User: What chemical problem does this site pose for a binder?

Advisor: The target, a helix-turn-helix domain-containing protein from Chitinophagaceae, presents helices that mix aromatic and aliphatic side chains with histidines and charged groups. A binder has to cover the oily parts without burying polar groups that lack a partner.

User: Here is the target: MVAADNIVVDFKEAFYGFMHAAVDDARLGPLHISLYAAILHFYSAQEEQGPLSVFGKHLMQYAKISSNNTYHRVIQELHRYGYIHYLPSYNPVLGSLVYLLKIQHT

And the starting minibinder: EKKKKYSKEEIEDLKEFFRRAFRELRRKLKRKYPDASNEEINARMRELARAFLSLINLLAGEEDEDDDAEYEELLAEFEEEDEEEQ

Advisor: That minibinder has no reliably modelled position on the target. All structures and binding effects here are model predictions, and experiments might show something different.

User: What does L25T do, in the binder's first helix?

Advisor: Leu25 has no defined contacts to lose, and the mutant is a comparable predicted binder. It still finds no settled position, so the start remains the running best.

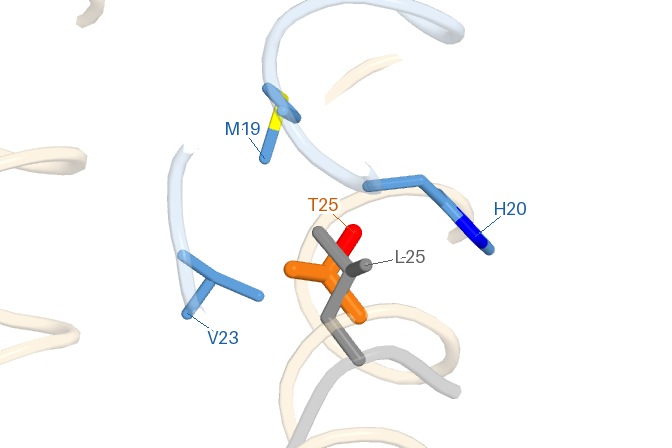
L25T near target Met19, His20 and Val23, with the old side chain gray, the new one orange and target residues blue. Dashes in these pictures mark polar contacts in a single prediction; the discussion ignores those that don't recur across predictions.

User: What about K3M and K4R in the opening loop, with S54Q in the second helix?

Advisor: None of the old residues has an established partner. Predicted binding is about level, and the changes are dropped. Arg4 grazes target Ser44 and Ala45, while Met3 and Gln54 make no lasting contact.

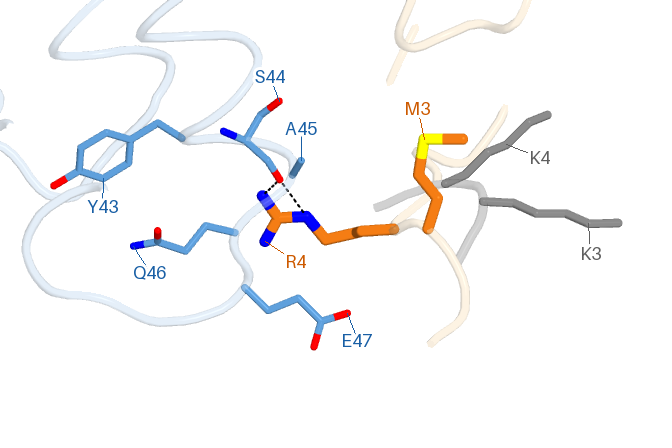
K4R and K3M near target residues Tyr43 through Glu47.

User: And K2H, L25S and R44M, spanning the loop and the first two helices?

Advisor: Again there are no known contacts at stake. The mutant is expected to be a weaker binder and is set aside. With no dependable placement before or after, contacts cannot explain why.

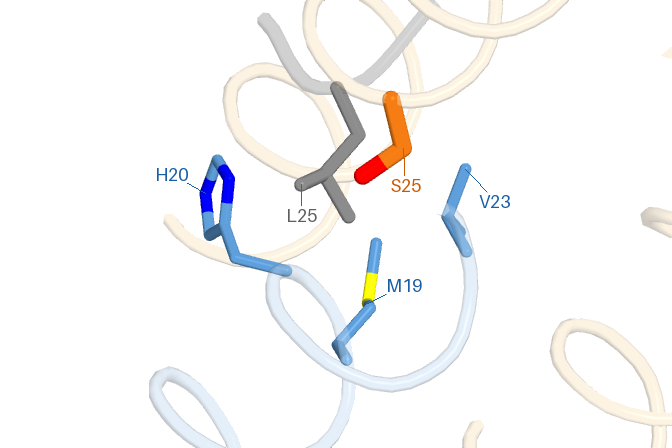
L25S near target Met19, His20 and Val23.

User: Suppose K2N and K4R in the loop join F17L and L25I in the first helix.

Advisor: Starting from the same unplaced residues, this gives a far better predicted binder, which becomes the running best. Binder Leu17 now rests against target Lys12, Phe15 and Tyr16, and Ile25 against Met19, His20 and Val23. Arg4 only brushes target Ser44, and Asn2 has no steady partner. The two aliphatic side chains plausibly fit the target's nonpolar surface, but no single change can take the credit.

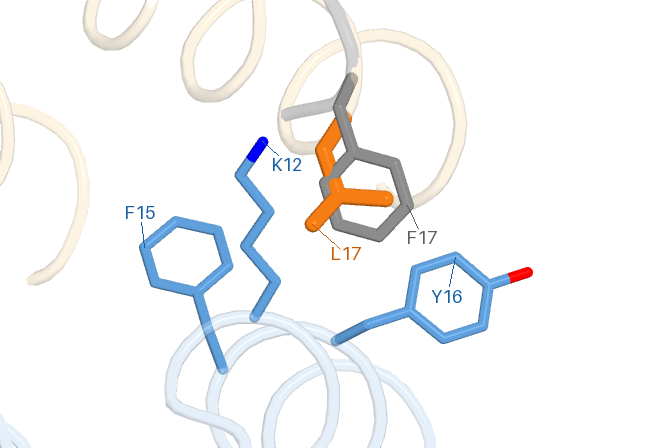
F17L with target Lys12, Phe15 and Tyr16.

User: What happens with A21G, between those two helix positions?

Advisor: Binder Ala21 sits against target Tyr16 and Met19. The mutant is expected to be a much weaker binder, and alanine stays. No reliable binding arrangement remains. Glycine removes a methyl group and favors helices less, and either could matter in this particular sequence.

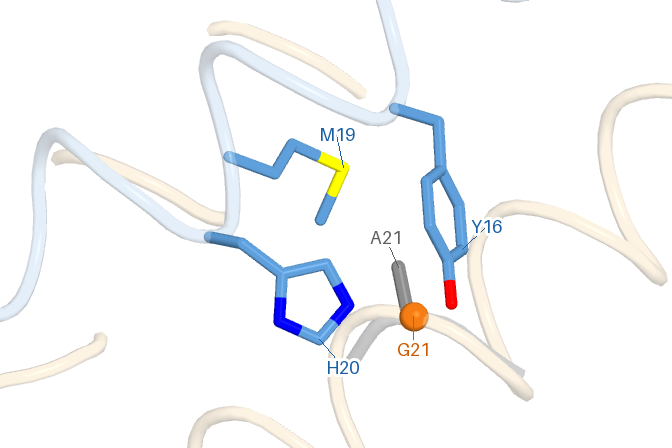
A21G with target Tyr16, Met19 and His20, the mutant overlaid on the earlier design's pose.

User: And K3M by itself?

Advisor: The loop's Lys3 has no persistent target contact. Predicted binding is essentially unchanged, so lysine stays. Methionine finds no partner either.

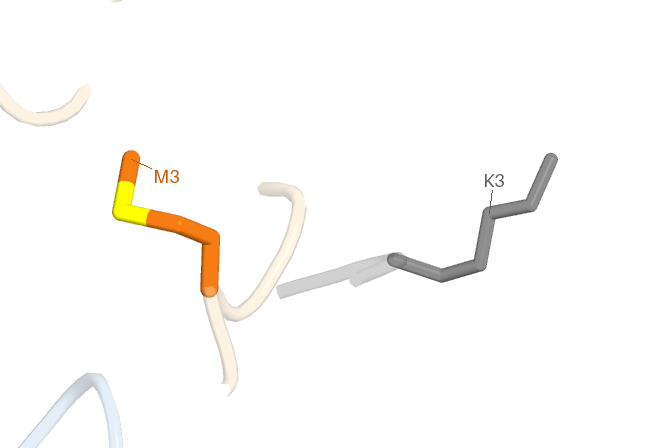
K3M, with the old binder overlaid on the new pose and no target residue close enough to draw.

User: How about E24R in the first helix, plus E47R, A51R and L58F in the second?

Advisor: Binder Glu24 hydrogen-bonds to target Tyr16 and His20. Binder Glu47 skims Pro30 and Ile33, Ala51 skims Ile33 and Ala37, and Leu58 leans on His41 and Tyr62. This is a far poorer predicted binder and is discarded. Its placement becomes uncertain, perhaps because arginine cannot accept Glu24's hydrogen bonds, or because bulkier side chains crowd the interface.

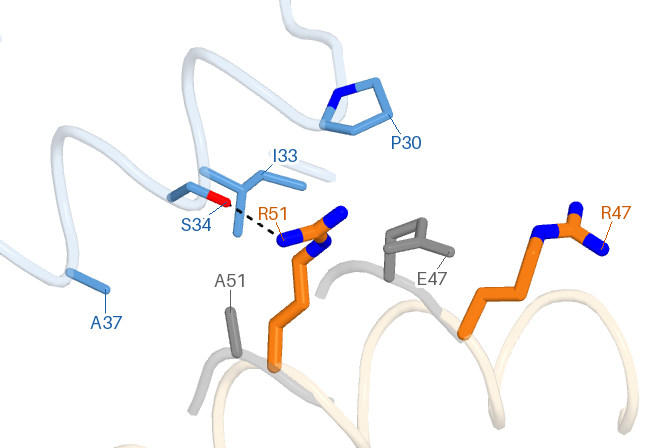
A51R and E47R near target Pro30, Ile33, Ser34 and Ala37.

User: What about L17K, K28Q, E47F and I56P across those same helices?

Advisor: Binder Leu17 contacts target Lys12, Phe15 and Tyr16, while Lys28 forms a salt bridge with Asp24. Binder Glu47 lightly touches Pro30 and Ile33, and Ile56 meets Phe15. The mutant is expected to be a much weaker binder and is not kept. It has no settled position. Charge on an oily patch, a lost salt bridge and a helix-breaking proline are all possible causes.

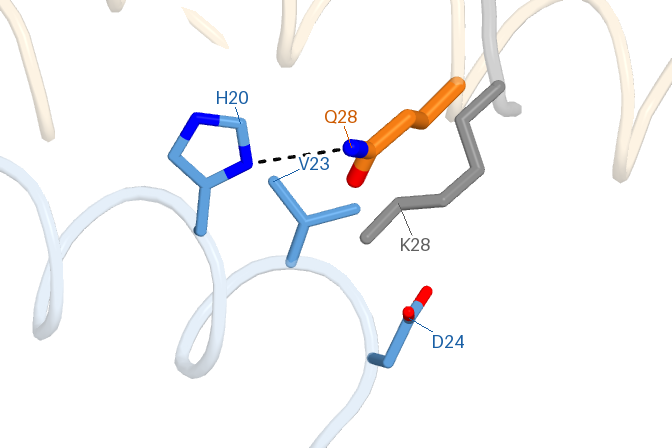
K28Q near target His20, Val23 and Asp24.

User: And L14H and F22L in the first helix, with F52L in the second?

Advisor: Binder Leu14 lies against target Phe11 and Phe15, Phe22 grazes Met19, and Phe52 nestles among Phe15, Phe18, Met19 and Leu40. The result is a much poorer predicted binder, so the running best stands. The modelled docking becomes unreliable. Shrinking Phe52 may leave a cavity, and histidine may be too polar for the target's phenylalanines, though these effects cannot be separated.

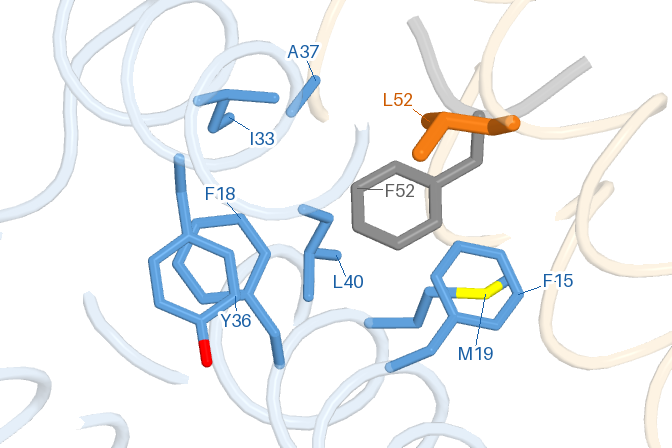
F52L with target Phe15, Phe18, Met19, Ile33, Tyr36, Ala37 and Leu40.

User: What does L58K do alone?

Advisor: Binder Leu58, in the second helix, touches target His41 and Tyr62. The mutant is expected to be a stronger binder and becomes the running best. Lys58 keeps only the Tyr62 contact, so added packing does not explain the gain. Its carbon chain may lie along the ring while its charge stays in water.

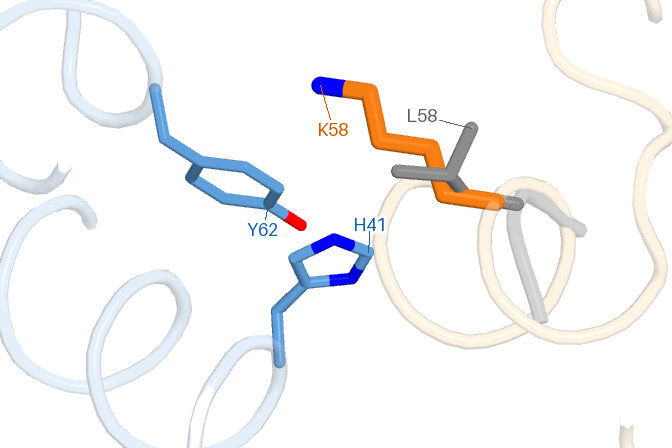
L58K with target His41 and Tyr62.

User: What if E1N at the tip comes with A21G and F22M?

Advisor: Binder Glu1 has no steady partner, Ala21 contacts target Tyr16 and Met19, and Phe22 only grazes Met19. This is a better predicted binder, and all three changes carry forward. Met22 now packs against target Met19, Gly21 just brushes Tyr16 and Met19, and Asn1 stays free. Binder Lys32 loses a salt bridge to target Asp24, and Leu48 loses contact with target Phe18. Since A21G alone was strongly disfavored in an earlier sequence, its effect apparently depends on context. Flexible methionine may let the helix settle differently.

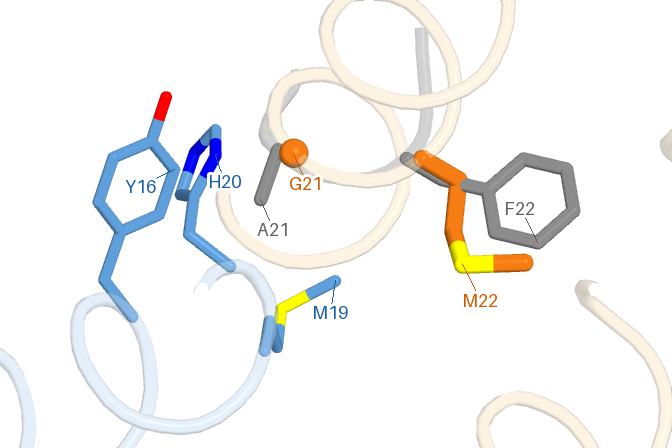
A21G and F22M with target Tyr16, Met19 and His20.

User: How does L59F fare in the second helix?

Advisor: Binder Leu59 rests on target Phe11. The mutant is expected to be a weaker binder, so leucine stays. Yet Phe59 reaches His41 and Ser44 as well as Phe11, binder Tyr6 gains a hydrogen bond to target Ser44, and Lys32 regains its salt bridge with target Asp24. These added contacts do not explain the decline, though the ring may fit awkwardly.

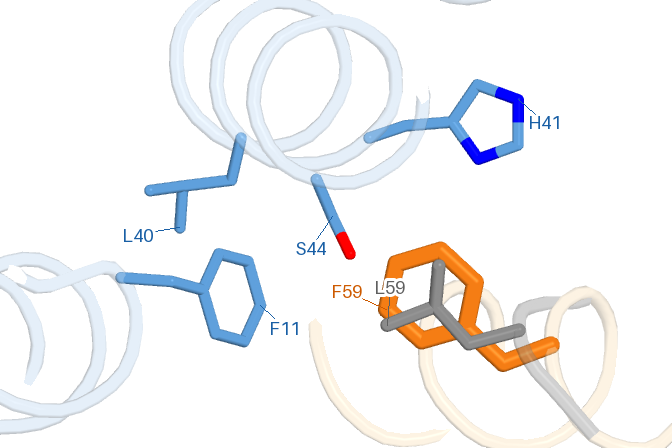
L59F with target Phe11, Leu40, His41 and Ser44.

User: And K3Q in the loop?

Advisor: Binder Lys3 now brushes target Ala45. The mutant is a similar predicted binder and is not adopted. Gln3 merely trades that faint contact for one with the target's Glu47.

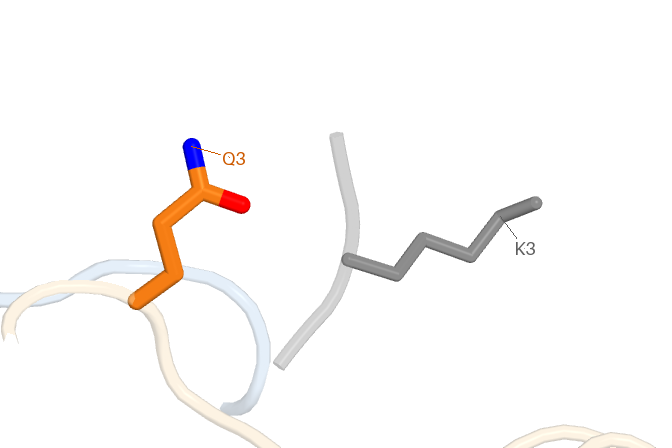
K3Q, with the old binder overlaid on the new pose and no target residue near enough to show.

User: What about K3M in this sequence?

Advisor: The same light touch on target Ala45 is at stake. Predicted binding hardly moves, and Lys3 remains. Methionine also just brushes Ala45, suggesting that this position contributes little.

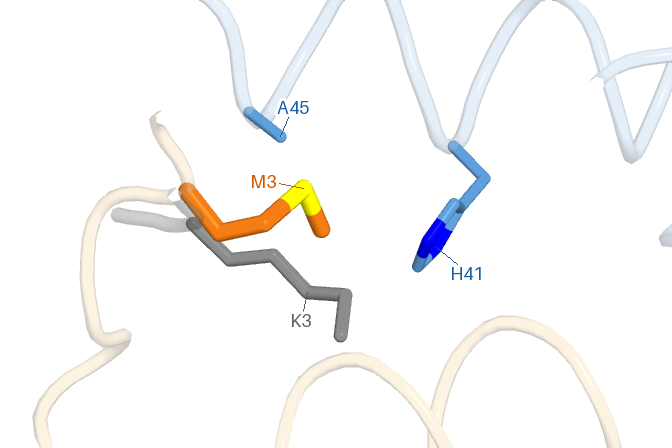
K3M near target His41 and Ala45.

User: What does E24L do in the first helix?

Advisor: Binder Glu24 hydrogen-bonds to target Tyr16 and His20 and also lies against the histidine. The mutant is a poorer predicted binder, so glutamate stays. Leucine keeps the His20 packing but cannot make either hydrogen bond, which probably accounts for the loss.

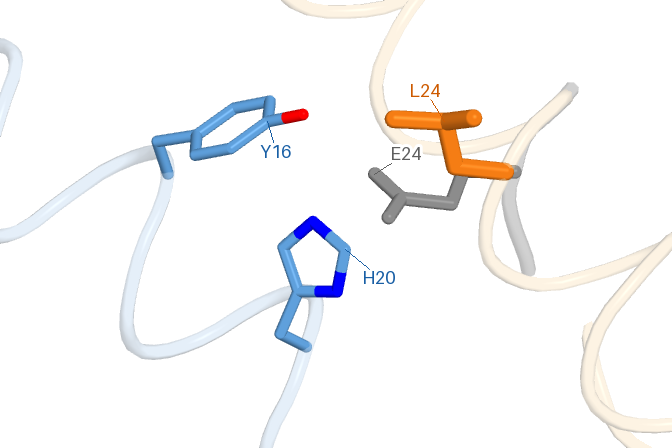
E24L with target Tyr16 and His20.

User: And E72A in the third helix?

Advisor: Binder Glu72 makes no lasting target contact. The mutant is expected to bind about equally well and is not kept. Ala72 also stays clear of the interface.

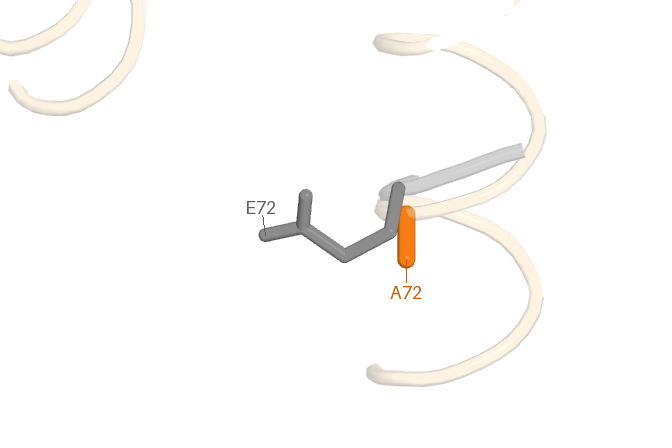
E72A, with no target residue close enough to draw.

User: Which design is best overall?

Advisor: The one carrying E1N, K2N, K4R, F17L, A21G, F22M, L25I and L58K. It has a confidently modelled interface and is a far better predicted binder than the start.

Its sequence is: NNKRKYSKEEIEDLKELFRRGMREIRRKLKRKYPDASNEEINARMRELARAFLSLINKLAGEEDEDDDAEYEELLAEFEEEDEEEQ

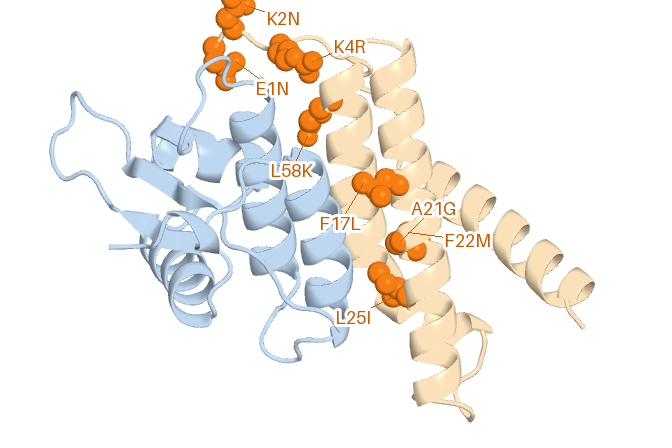
The whole final complex, with the target pale blue, the binder pale orange and side chains that differ from the start as orange spheres.

User: So what does this target want from a binder?

Advisor: The predictions favor two helices covering the nonpolar surface around target Phe11, Phe15 and Met19. From the first, Leu14 meets target Phe11, Leu17 and Phe18 meet Phe15, Met22 and Ile25 meet Met19, and Leu29 meets Val23. From the second, Phe52 sits among target Phe15, Phe18, Met19 and Leu40, flanked by binder Leu48, Leu55, Ile56 and Leu59. Most of these were never changed alone, so their individual importance is inferred.

Around that core, the predictions favor a hydrogen-bond acceptor like binder Glu24 for target Tyr16 and His20, and lysine over leucine at position 58 beside target Tyr62. Binder Lys28 supplies a positive partner for target Asp24. Positions 3 and 72 seem to matter little.

They disfavor leucine at binder position 24, phenylalanine at 59, and glycine at 21 without accompanying changes. More tentatively, they argue against polar groups in the oily core, a smaller side chain at 52, and proline in the second helix.